A binder for this site on the GreA/GreB C-terminal domain-containing transcription elongation factor from Pseudomonadota faces two kinds of chemistry at once. The surface, built mostly from loops, sets aromatic and aliphatic side chains beside a charged region where an arginine lies among carboxylates, so that a charge attracted by one neighbor may be repelled by the next. All structures and binding effects described here are computed rather than measured.

The target sequence is: MSRAFVKEPDGDVPADEMDLPQSDHPNYVTPAGLAQLQARLDDLEAQKAALAAQGDALETHQALAHLNRDIRYVEGRLERAIPVDLAAQPRERVAFGAIVTVEDSAGKQSDFAIVGEDEADVDAGKVSYVSPLARALMEAEVGDSITWKRPAGDLALEVVAIRYPEES

The starting binder is a nanobody: QVQLQESGGGLVQAGGSLRLSCAASGFLIYFADMGWYRQAPGKEREFVAWITSDDSINYADSVKGRFTISRDNAKNTVYLQMNSLKPEDTAVYYCARLRKKSGKEKTYWGQGTQVTVSS

Numbering is sequential along each chain and follows no antibody scheme. Initially, the binder's CDR1 loop rests Leu28, Tyr30 and Phe31 on the target's nonpolar patch, while Arg97 in CDR3 pairs with target Glu139.

One mutation is made to the binder, tyrosine 30 to glutamine, and the predicted outcome is a large decline in binding. The tyrosine hydrogen-bonds to target His25 and lies against Pro26, Tyr28 and Tyr129, whereas the variant cannot be placed reliably. Glutamine can still form hydrogen bonds, which suggests that the missing ring matters.

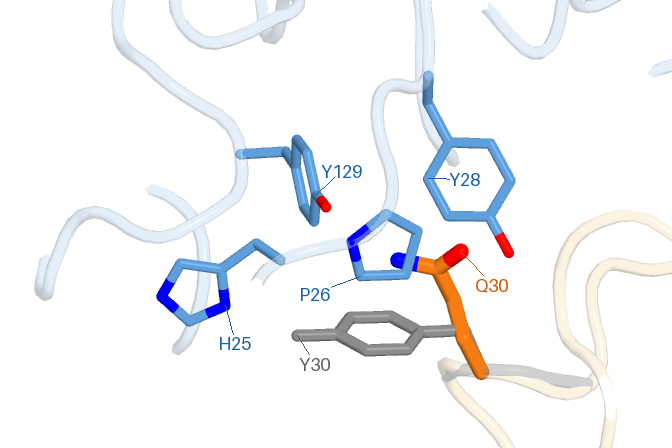
Tyrosine 30 (gray) to glutamine (orange) is overlaid on the earlier pose, with target His25, Pro26, Tyr28 and Tyr129 in blue. Here and below, any dashes link polar atoms that lie close in one sampled model; the text goes by what most predictions agree on, which may be fewer bonds.

Introduced together into CDR1, glycine 26 to isoleucine and phenylalanine 31 to isoleucine severely compromise predicted affinity. Gly26 only grazes target Pro90, while Phe31 sits against target Tyr129 and Met138. No dependable binding mode remains, perhaps through loss of the ring or of glycine's backbone freedom.

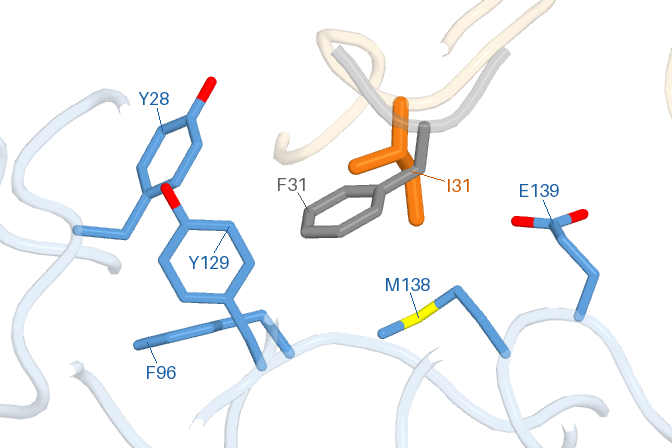
Phenylalanine 31 to isoleucine is overlaid on the earlier pose near target Tyr129 and Met138.

It seems from the modelling that phenylalanine 27 to glutamate, with serine 102 to glycine, is favorable to binding. Neither original residue holds a lasting contact. Glu27 in CDR1 now forms a salt bridge with target Arg93, albeit near the like-charged Glu139, and Gly102 in CDR3 brushes target Asp144. Binder Lys101 gains contacts with target Glu139 and the Ala136 backbone, while the framework trades packing for a hydrogen bond. The credit cannot be divided, and both mutations are carried forward.

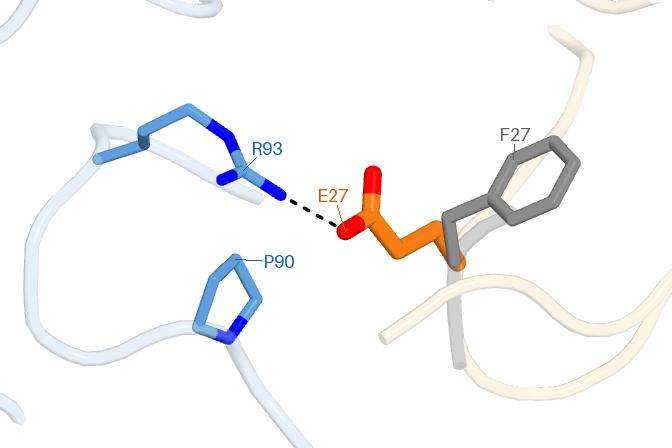
Phenylalanine 27 to glutamate is shown with target Pro90 and Arg93.

The modelled interaction between the target and the arginine 99 to tyrosine variant benefits. In CDR3, Arg99 pairs with target Glu139 but brings positive charge close to Arg93. Tyrosine keeps the packing against both and hydrogen-bonds to Arg93, so relief of repulsion plausibly outweighs the lost salt bridge. This candidate becomes the best design so far.

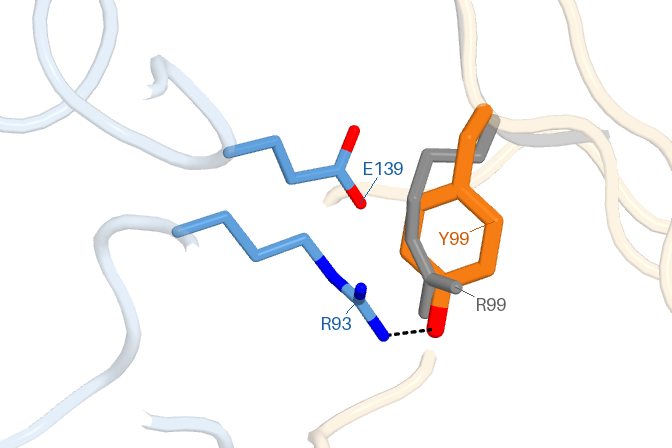
Arginine 99 to tyrosine is shown with target Arg93 and Glu139.

In the candidate carrying arginine 97 to proline and tyrosine 108 to arginine, both in CDR3, the binder's predicted hold is far weaker. Arg97's salt bridge to target Glu139 is removed, and no convincing complex emerges. Proline may also distort the loop, and Arg108 may repel target Arg93, which the tyrosine only skims.

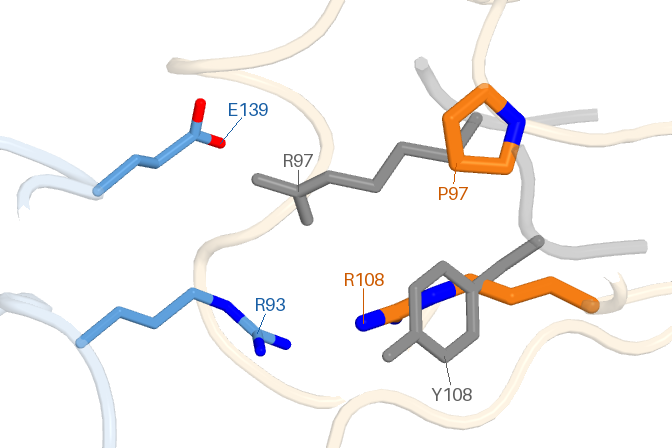
Arginine 97 to proline and tyrosine 108 to arginine are overlaid on the earlier pose beside target Arg93 and Glu139.

The mutation aspartate 55 to glycine is made in CDR2, and the computed outcome is essentially no change. Neither residue engages the target steadily, and the best design so far stays as it is.

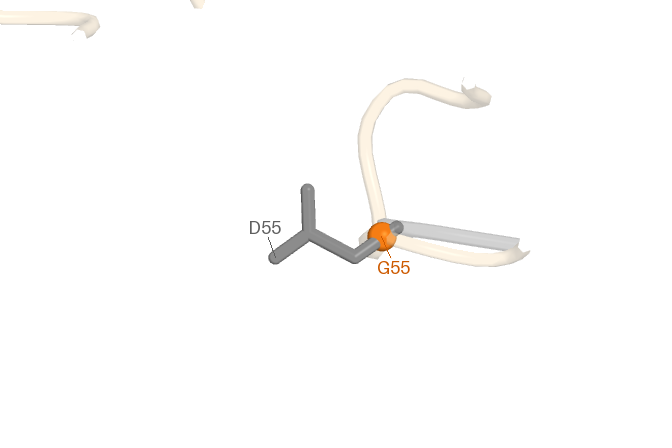
Aspartate 55 to glycine is shown, with no target residue close enough to draw.

Placed in the binder, tyrosine 30 to asparagine and lysine 104 to phenylalanine give a greatly reduced predicted affinity. The binder's placement becomes uncertain without the Tyr30 ring and the CDR3 charge that lets Lys104 pair with target Glu141 and Asp144. Either loss could be responsible.

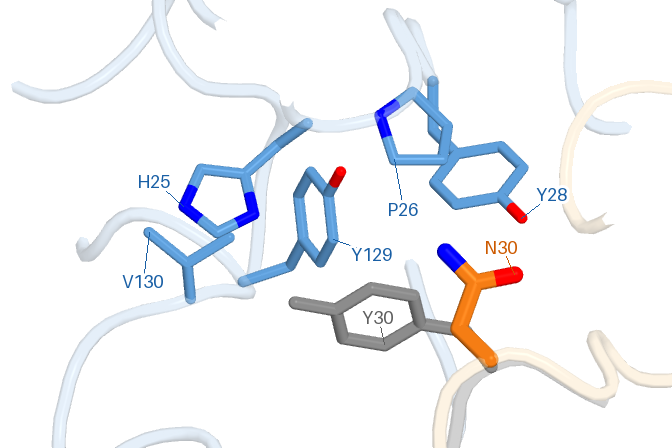
Tyrosine 30 to asparagine is overlaid on the earlier pose among target His25, Pro26, Tyr28 and Tyr129.

Arginine 97 to asparagine and tyrosine 99 to glutamine, when placed in the best design so far, appear highly unfavorable to modelled binding. The original pair engages target Glu139 and Arg93, but the variant finds no trustworthy orientation. Neutral amides presumably replace neither the charge nor the broad packing surface.

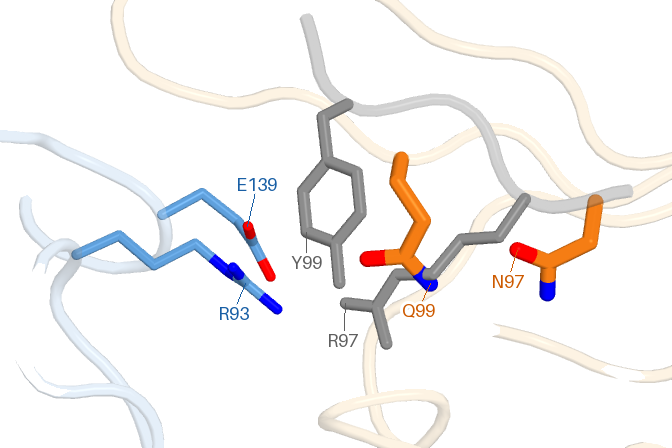
Arginine 97 to asparagine and tyrosine 99 to glutamine appear with target Arg93 and Glu139.

With leucine 28 to asparagine and tyrosine 99 to phenylalanine, the predicted interaction suffers greatly. Binder position 28 keeps its contact with target Tyr28 but loses Phe96. Phe99 packs as tyrosine does, yet lacks the hydroxyl for bonding to target Arg93. Binder Lys104 also loses its salt bridge to target Asp144, and new packing against target Arg135 and Glu141 evidently does not compensate.

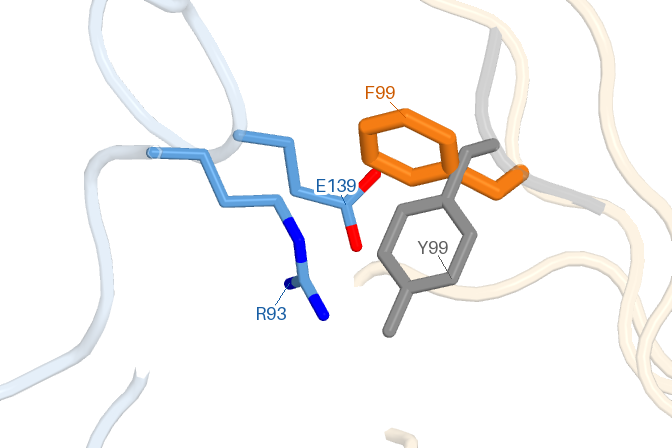
Tyrosine 99 to phenylalanine is shown with target Arg93 and Glu139.

In the variant combining glutamate 27 to aspartate and lysine 101 to valine, the computed hold is weaker. Aspartate preserves the salt bridge to target Arg93. Valine still lies against target Glu139 and Ala140 but loses lysine's hydrogen bonds to the backbone of Ala136 and Met138, which is the likelier cause, although it is not isolated.

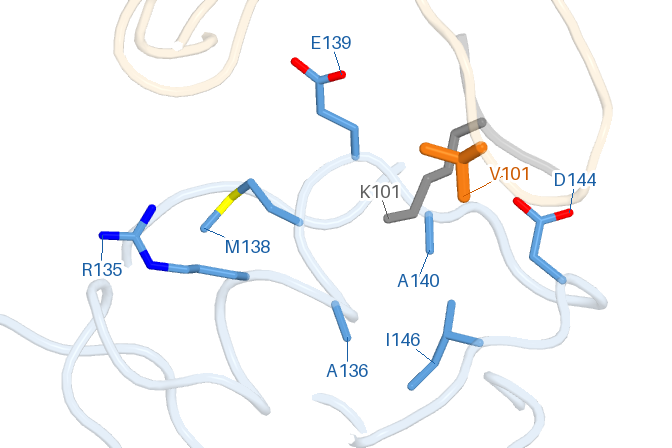
Lysine 101 to valine is shown with target Ala136, Met138, Glu139 and Ala140.

Two mutations are made, arginine 97 to leucine and lysine 101 to asparagine, and the expected outcome is a steep decline in binding. The complex is no longer well defined. Both lost side chains are long and cationic, apparently suiting the target's Glu139 carboxylate and nearby backbone carbonyls.

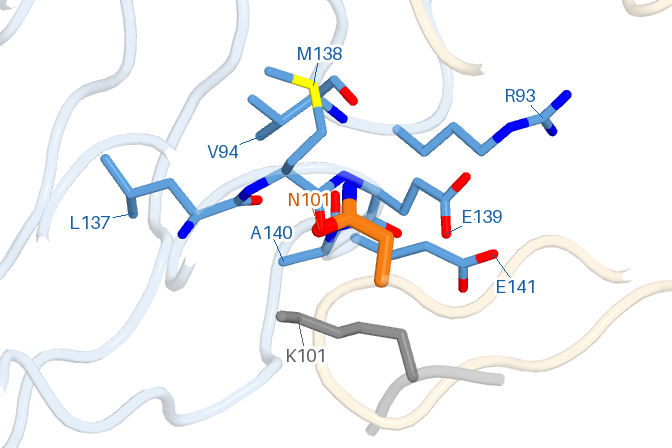
Lysine 101 to asparagine is overlaid on the earlier pose near target Met138, Glu139 and Ala140.

Introduced alone, leucine 28 to methionine lowers predicted affinity. Methionine retains contact with target Tyr28 and Phe96 and also reaches Val84, and contacts with target Arg135 appear elsewhere. However, binder Tyr30 no longer rests on target Tyr28, so the longer, more flexible chain may unsettle its neighbor.

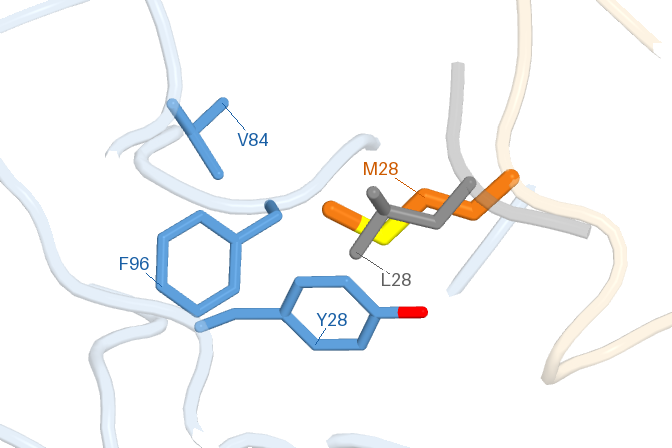
Leucine 28 to methionine is shown with target Tyr28, Val84 and Phe96.

It seems that glutamate 27 to arginine, together with leucine 28 to isoleucine, is strongly unfavorable to predicted binding. No credible arrangement is found. Charge reversal could turn attraction to target Arg93 into repulsion, and β-branched isoleucine may fit poorly where leucine meets target Tyr28 and Phe96.

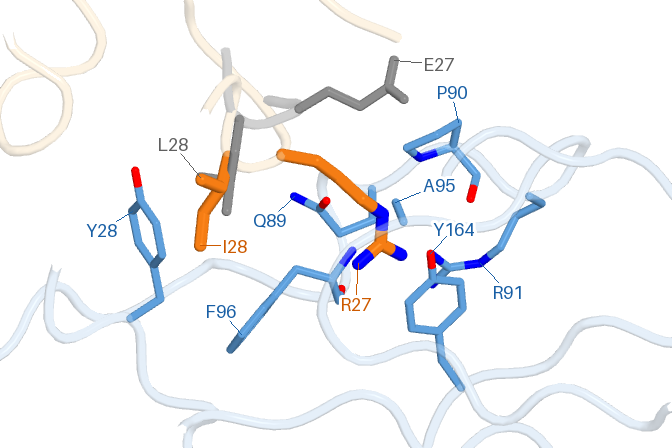
Glutamate 27 to arginine and leucine 28 to isoleucine are overlaid on the earlier pose near target Tyr28, Pro90 and Phe96.

For the candidate bearing tyrosine 30 to asparagine and tyrosine 108 to valine, the modelled interaction suffers badly. The binder again lacks a reliable position. Since Tyr108 makes only glancing contact with target Arg93, suspicion falls mainly on losing Tyr30 from the nonpolar patch, consistent with the glutamine result.

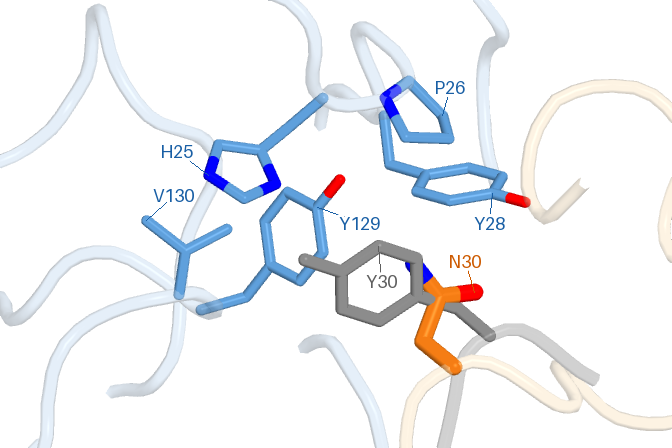
Tyrosine 30 to asparagine is shown with target His25, Pro26, Tyr28 and Tyr129.

With tyrosine 99 to asparagine and glycine 102 to leucine, the binder's predicted hold is weaker. Asn99 touches target Glu139 but no longer reaches Arg93, and Leu102 loses glycine's faint contact with target Asp144. Binder Tyr108 picks up a hydrogen bond to target Arg93, apparently without making up the difference.

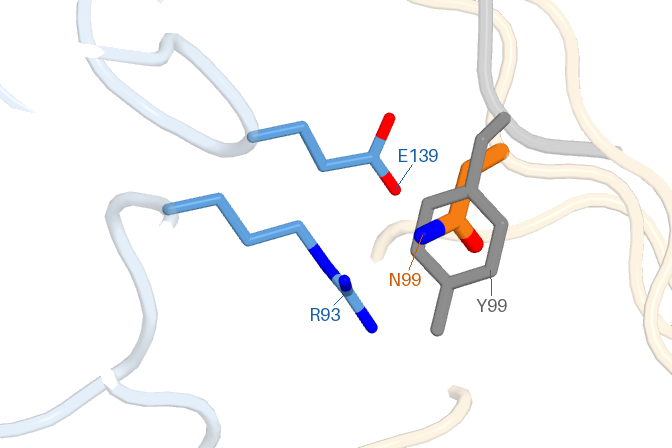
Tyrosine 99 to asparagine is shown with target Arg93 and Glu139.

The mutations glutamate 27 to isoleucine and aspartate 55 to glycine are made, and the predicted outcome for binding is an improvement. Gly55 makes no lasting contact and is neutral alone, so the gain probably comes from Ile27. It gives up the salt bridge to target Arg93 and the contact with Pro90, but lies against Glu139, which glutamate would repel. Binder Tyr99 shifts its hydrogen bond from target Arg93 to the Glu139 backbone. This new fit may matter as much as charge relief, which the aspartate candidate also offers. Both mutations are kept.

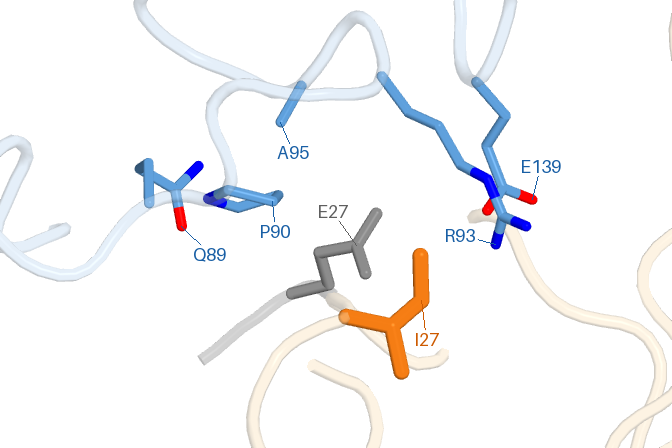
Glutamate 27 to isoleucine is shown with target Pro90, Arg93 and Glu139.

This candidate is the best overall, with a confidently modelled interface and far better predicted binding than the start. It carries Ile27, Gly55, Tyr99 and Gly102, and its sequence is: QVQLQESGGGLVQAGGSLRLSCAASGILIYFADMGWYRQAPGKEREFVAWITSDGSINYADSVKGRFTISRDNAKNTVYLQMNSLKPEDTAVYYCARLYKKGGKEKTYWGQGTQVTVSS

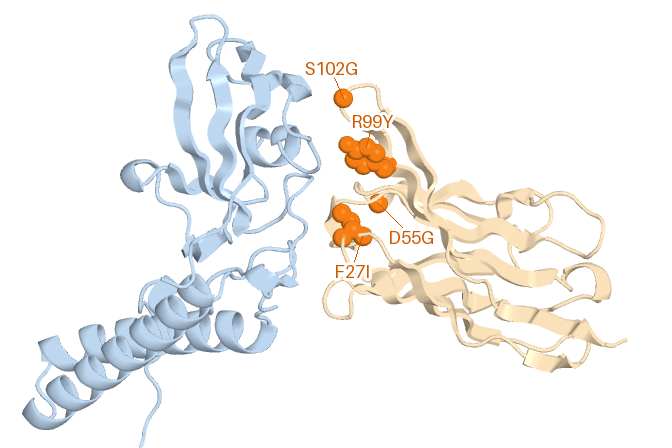
The whole final complex shows the target in pale blue, the binder in pale orange and the side chains that differ from the start as orange spheres.

On the target's nonpolar patch, the predictions favor a CDR1 with leucine at 28 against Tyr28 and Phe96, tyrosine at 30 to pack and to hydrogen-bond with His25, and probably an aromatic ring at 31 against Tyr129 and Met138. Where target Arg93 and Glu139 adjoin, they favor uncharged packing residues, namely isoleucine at binder position 27 and tyrosine at 99. They also favor retaining long cationic side chains in CDR3: Arg97 for target Glu139, Lys101 for the target backbone at Ala136 and Met138, and Lys104 for target Glu141 and Asp144, although this evidence comes only from paired mutations. Binder position 55 accepts either aspartate or glycine. The predictions argue against replacing the interface tyrosines with small amides, reshaping Leu28, or stripping the positive charges that face the target's acidic edge.